Scientist: How does a nanobody grip a surface where acidic and basic side chains lie among greasy ones, along exposed strands? That is the problem posed by UPF0179 protein Igni_1272 from Ignicoccus.

The target sequence is: MKKVLPVPKEFKPGDRFVAVGTLPLCEGCMLKERCEEYKRGWIYEVKGKVGLVEHDCKVHGKVVMGEVEEVGIPLILPKRLAIEGATVEYTPSKCTNKKCPHWRDCTAPWGERVKVKVREVLEEVQCPLGLPLVRVIGVPVEVKRRTRRNIKKGKGGHGKRGLAP

The starting nanobody is: EVQLQASGGGLVQAGGSLRLSCAASGSTSDIRGMAWYRQSPGKERELVAKSNSDFKIYADSVKGRFTISNDAAKNTVDLQMNSLKPEDTAVYYCNALLRKRSAYYIRFSNVWGQGTQVTVSS

Here is the predicted structure of the unmutated complex.
Amino acid sequence: MKKVLPVPKEFKPGDRFVAVGTLPLCEGCMLKERCEEYKRGWIYEVKGKVGLVEHDCKVHGKVVMGEVEEVGIPLILPKRLAIEGATVEYTPSKCTNKKCPHWRDCTAPWGERVKVKVREVLEEVQCPLGLPLVRVIGVPVEVKRRTRRNIKKGKGGHGKRGLAP
Amino acid sequence: EVQLQASGGGLVQAGGSLRLSCAASGSTSDIRGMAWYRQSPGKERELVAKSNSDFKIYADSVKGRFTISNDAAKNTVDLQMNSLKPEDTAVYYCNALLRKRSAYYIRFSNVWGQGTQVTVSS
């Protein structure tokens, strides 16, 4: 689905990025409601810019309105499961090595279990423990995000959902 | 900023060979993979070969004839093209996939080299 949303000025057509949505710094920004349309943690692809008007942004410096398309969510999977076109059930790692530069990506806040179709294998991940891991783009097959929904409805897991990045 | 410099194109007879070379300079630690693409007049740019760490992918039309190789120490990627056919005639482009991470975003972008013409005469 294509949308017209604020995009950092330096991003070019074909670039992909993990959306951050809004942050406390966005309070009072005239584009805040447009930035809230981003699904936080999802990958979007820049399709083009709409006009030349730049807006100041405390998060990105300068943004312009741009056409973007949802691509999927980033996941780190075992290499053996990362077959393009295959559907897998993602289970976040319980790794405790917080000094690992990939720790947040391996323990990501998409809930404990999400079925995804592997769209694209992006790169190998250099795991300090030597595990054969890759980063992929996954397209959610089932739309229920039980853990996220429960936290928003006041269940006790609210503080555990860590914000990406 | 990453810059790519491609070389090695030219004119060759059918059945001949050419070796394309691409060197990356600048912030090369951002590179996650390198590739060769080609584009014939009136056609879309197509992947020829891709090297992402341990994985190498070839277009079906070039399997067994072309070999991609990389030298991490020199940040180069080469394409050895053997048994060339007139249909391999195209402008060949080197490509690098970059990943940049900051406090507020992760961005994946492509950097392209200048095209180099390969012409295979019958």

Colleague: Every structure and binding verdict here is a computed prediction, not a measurement. Numbering runs sequentially along each chain, without an antibody scheme. Each trial is compared with the template, the best design so far.

Scientist: The first trial pairs Arg107Phe and Ser109Gln in the binder's CDR3. Arg107 touches the target's Glu10 and Phe11 and forms a salt bridge with Asp15, which Ser109 only grazes.

Colleague: The pair scores below the template, and the model cannot place the binder reliably. Losing the salt bridge may hurt, but neither substitution can be singled out.

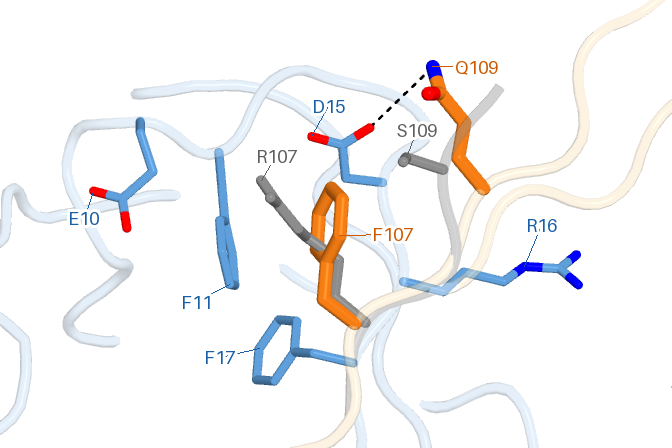
Arg107Phe and Ser109Gln near target Glu10, Phe11 and Asp15, with old side chains gray, new ones orange and target residues blue. Each close-up shows one of several predicted models, with close polar atoms joined by dashes; the description keeps to bonds found in a majority of the models.

Scientist: What about Arg101Lys with Phe108Val? Arg101 sits near the target's like-charged Arg135. Phe108 pairs backbones with target Arg16 and rests against it and Leu122.

Colleague: This design is less likely to bind, by the model, and its placement is uncertain. Lysine keeps the positive charge, while valine may cover too little surface.

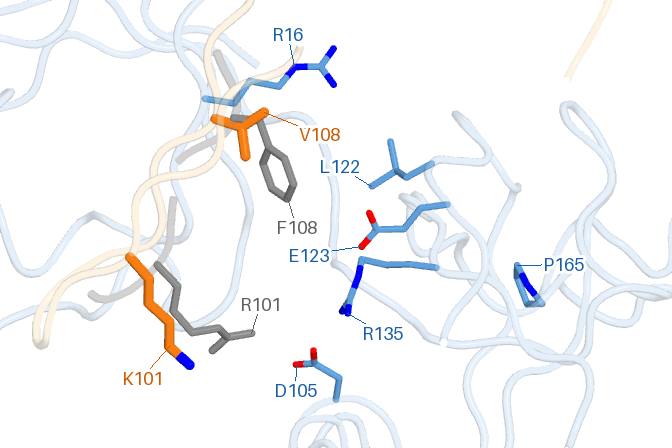
Arg101Lys and Phe108Val with target Arg16, Leu122 and Arg135.

Scientist: Tyr104Gly removes a CDR3 ring lying against the target's Leu23 and Val59. What follows?

Colleague: It is predicted to be tolerated, and the template stays. Glycine merely brushes target Val20 and His60, but binder Ala103 gains a backbone hydrogen bond to His60 and binder Leu97 meets target Leu122, perhaps compensating.

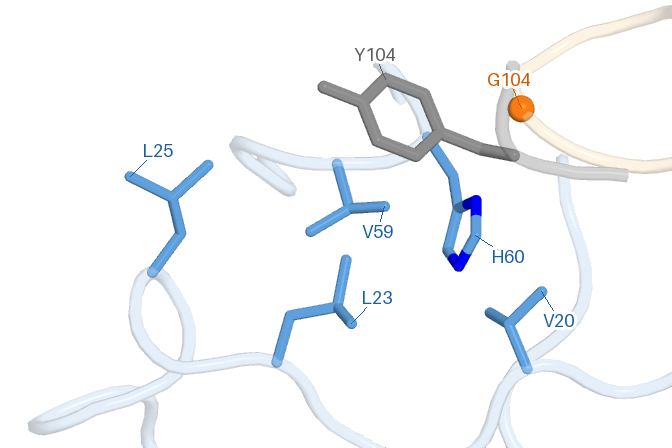
Tyr104Gly with target Val20, Leu23, Val59 and His60.

Scientist: And Arg107His alone, replacing the arginine that bridges to target Asp15?

Colleague: That is expected to reduce affinity, with no dependable bound arrangement. Shorter and mostly neutral, histidine probably cannot reproduce arginine's contacts.

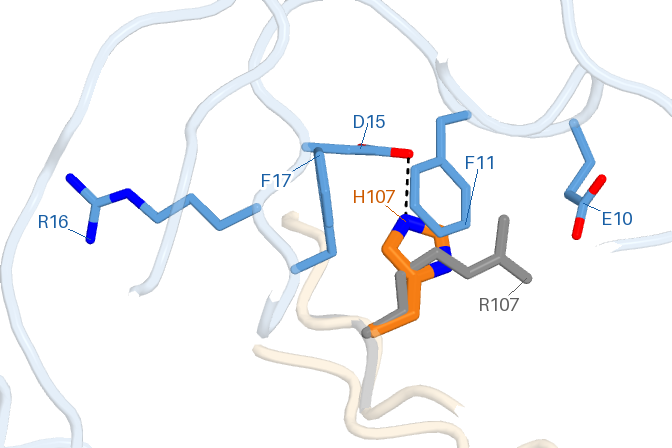
Arg107His with target Glu10, Phe11 and Asp15.

Scientist: Next, Arg107Leu replaces the same arginine, alongside Gly33Tyr in CDR1, where glycine has no steady contact.

Colleague: Together they score above the template and replace it. Tyr33 hydrogen-bonds to target Glu120 and covers Leu122, while Leu107 lies against target Phe11 and Asp15. Binder Asp54 and Ile57 also gain contacts with target Lys79 and Val121, respectively. The arginine's salt bridge is thus dispensable here, though either substitution could supply the gain.

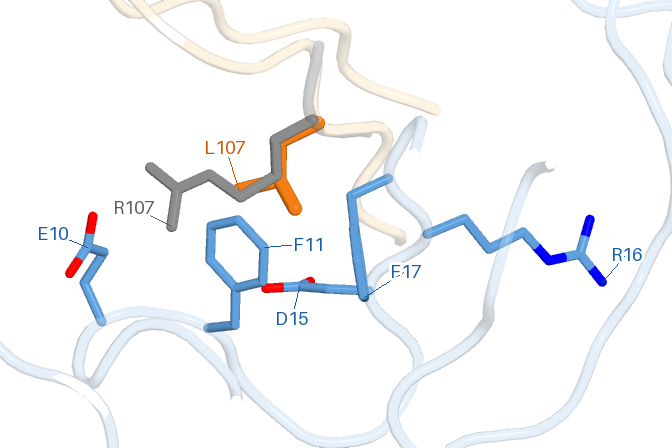
Arg107Leu with target Glu10, Phe11 and Asp15.

Scientist: In CDR2, Phe55 now leans on the target's Val121 and Glu123. How does Phe55Leu fare?

Colleague: It scores level with the template, which stays. Leucine retains only Val121, and binder Asp54 loses its salt bridge to target Lys79. Renewed CDR3 packing against target Val18 and Arg16 may offset that.

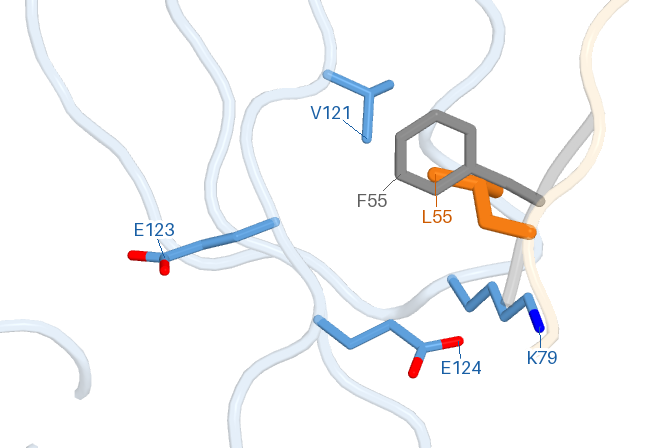
Phe55Leu with target Lys79, Val121 and Glu123.

Scientist: Ser109Thr adds a methyl to a residue now hydrogen-bonded to target Asp15. Does it matter?

Colleague: It is predicted to be advantageous and is carried forward. The same bond persists, so the contacts don't explain the gain. Threonine's branching may favor an extended backbone.

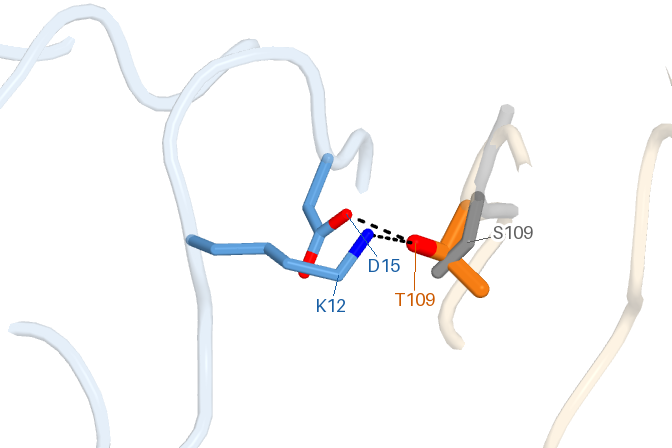
Ser109Thr with target Lys12 and Asp15.

Scientist: What of Phe108Tyr? The phenylalanine pairs backbones with target Arg16 and touches Leu122.

Colleague: By the model, this design is more likely to bind, and it becomes the template. Tyrosine keeps both contacts and adds a hydrogen bond to target Glu123, suggesting that a polar tip suits this boundary between grease and charge.

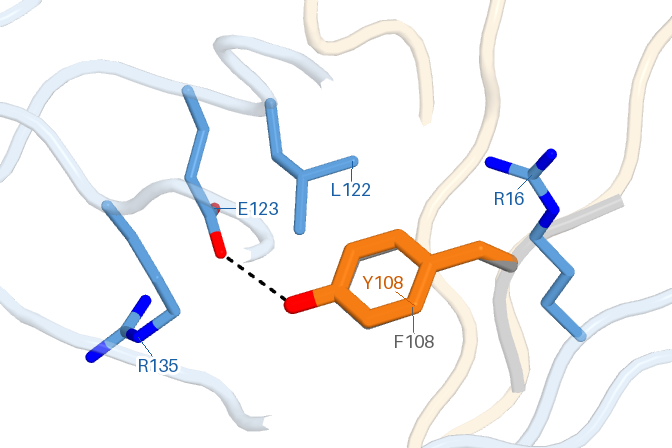
Phe108Tyr with target Arg16, Leu122 and Glu123.

Scientist: Then comes Asp54Thr in CDR2. The aspartate has a backbone hydrogen bond to target Lys79 and sits against Glu124, another acid.

Colleague: This substitution is expected to enhance affinity and joins the template. Threonine keeps the Lys79 bond and hydrogen-bonds to Glu124, plausibly turning repulsion into attraction.

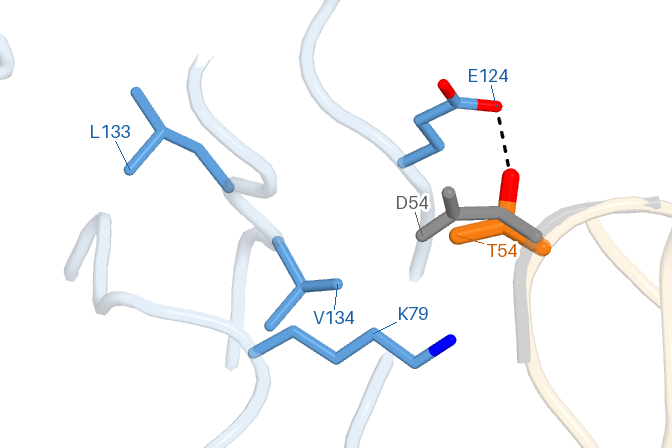
Asp54Thr with target Lys79 and Glu124.

Scientist: Suppose Asn52Leu and Phe55Leu come together. Asn52 hardly reaches target Glu124, and Phe55 lies against Val121 and Glu123.

Colleague: The pair scores above the template, and both are kept. Leu52 spans target Val121, Glu123 and Glu124, while Leu55 contacts Lys79. Binder residues 53 to 55 all make backbone hydrogen bonds to Glu124. Since Phe55Leu alone was neutral on an earlier template, the gain probably comes from Leu52 or the combination.

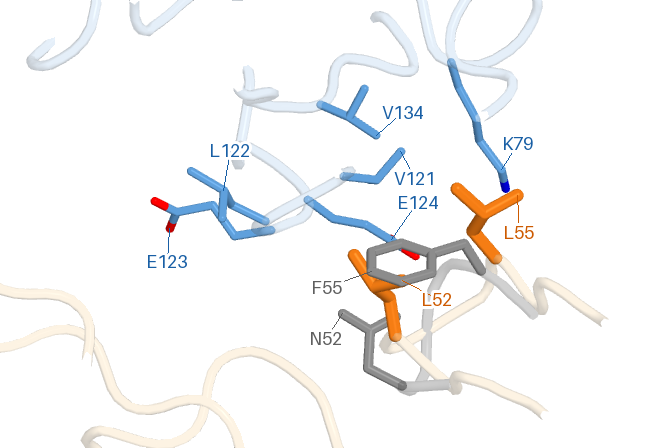
Asn52Leu and Phe55Leu with target Lys79, Val121, Glu123 and Glu124.

Scientist: Back in CDR3, Tyr105 touches the target's Phe11. What does Tyr105Arg do?

Colleague: Predicted affinity is about unchanged, so tyrosine stays. Arginine contacts target Pro8 and Phe11, forms a salt bridge with Glu10 and bonds to the His60 backbone. Binder Thr109 loses a hydrogen bond to target Lys12, however, and the cost of stripping water from charges may absorb any benefit.

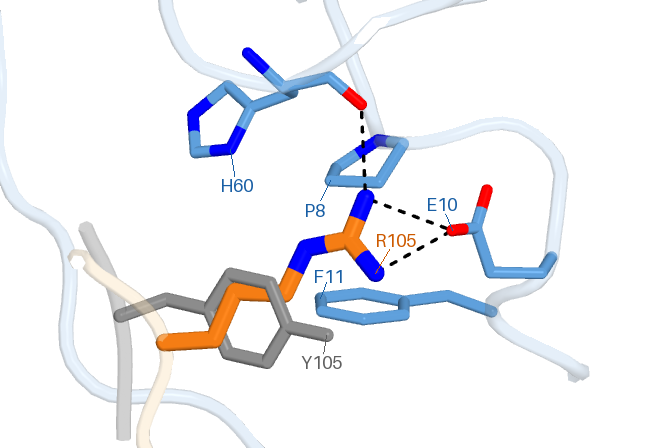
Tyr105Arg with target Pro8, Glu10, Phe11 and His60.

Scientist: And Tyr105Leu, replacing that same ring beside target Phe11?

Colleague: It too is predicted to be tolerated, without displacing the template. Leucine nestles among target Pro8, Phe11, Phe17, Val20 and His60. All three side chains reach Phe11, which may be all this position needs.

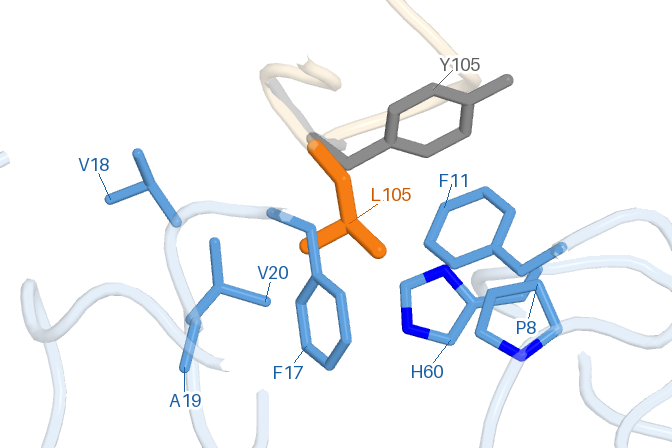
Tyr105Leu with target Pro8, Phe11, Phe17, Val20 and His60.

Scientist: Consider Arg32Lys with Leu107Glu. Arg32, in CDR1, forms a salt bridge with target Glu123, and Leu107 rests on Phe11 and Asp15.

Colleague: The combination is predicted to be damaging and is dropped. Lysine preserves the bridge. Glu107 still touches Phe11 but puts negative charge beside Asp15, and binder Thr109 loses its bonds to target Lys12 and Asp15. Repulsion is the likelier cause, though it isn't isolated.

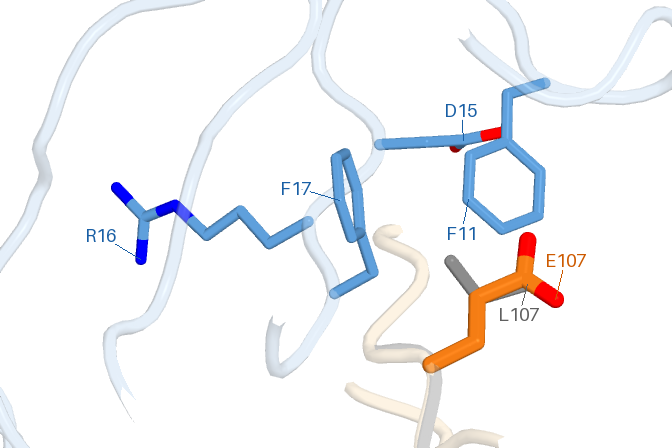
Leu107Glu with target Phe11 and Asp15.

Scientist: Leu52Tyr enlarges the residue spanning target Val121, Glu123 and Glu124. With what result?

Colleague: It scores about the same, and leucine remains. Tyrosine keeps those contacts and bonds to the Val121 backbone, but binder Lys50 loses its own bond there and Tyr33 loses target Leu122. It looks like an even trade.

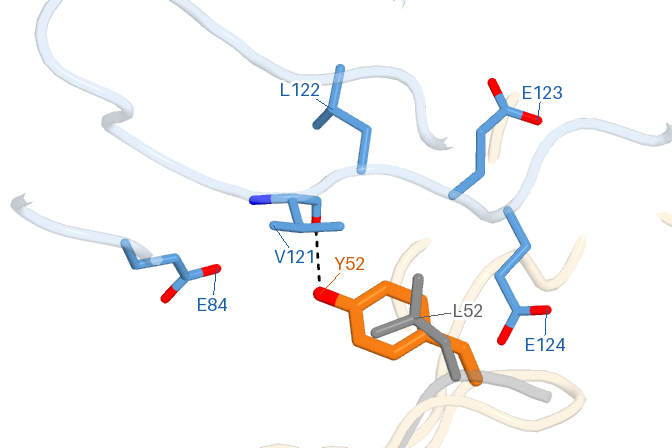
Leu52Tyr with target Val121, Glu123 and Glu124.

Scientist: How about Tyr104Ile, where the ring meets target Leu23 and Val59?

Colleague: The model finds binding about as likely, so the template stands. Isoleucine touches Val59 and His60. Taken with the glycine result, this suggests the ring is not essential.

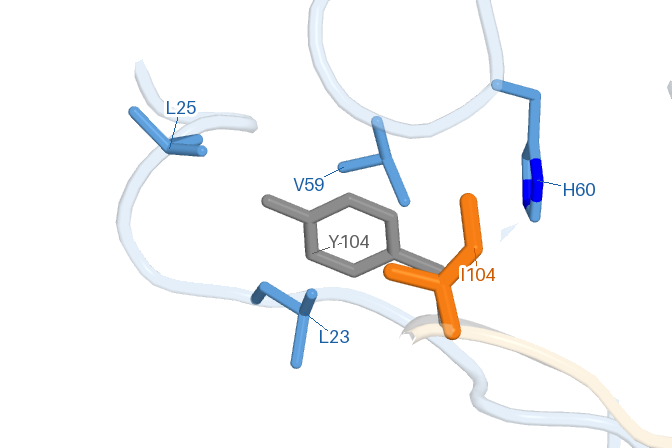
Tyr104Ile with target Leu23, Val59 and His60.

Scientist: Which design is best overall?

Colleague: The one carrying Gly33Tyr, Asn52Leu, Asp54Thr, Phe55Leu, Arg107Leu, Phe108Tyr and Ser109Thr. It scores far above the start, with a confidently predicted interface.

Its sequence is: EVQLQASGGGLVQAGGSLRLSCAASGSTSDIRYMAWYRQSPGKERELVAKSLSTLKIYADSVKGRFTISNDAAKNTVDLQMNSLKPEDTAVYYCNALLRKRSAYYILYTNVWGQGTQVTVSS

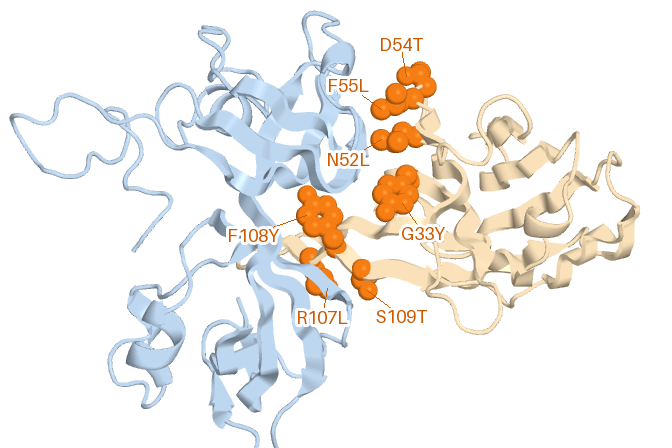
The final complex, with the target pale blue, the binder pale orange and side chains that differ from the start as orange spheres.

Scientist: So what does this target want from a binder?

Colleague: The predictions favor backbone bonding at two places: binder residues 106 and 108 with target Val18 and Arg16, and residues 53 to 55 with target Glu124. Around these, they favor tyrosines at binder positions 33 and 108 over target Leu122, and a sizable leucine or tyrosine at 52 over Val121. Tyr108's bond to Glu123 is absent from the final model, so its role is less certain.

They also favor threonine at 54 and 109, where it bonds to the target's charged residues, and the best design has leucine at 107 and retains a positive charge at 32 facing target Glu123. Positions 104 and 105 accept varied side chains. Avoid acids facing target Glu124 or Asp15, and histidine at 107. Phenylalanine at 107, glutamine at 109 and valine at 108 are suspect, though each appears only in a pair.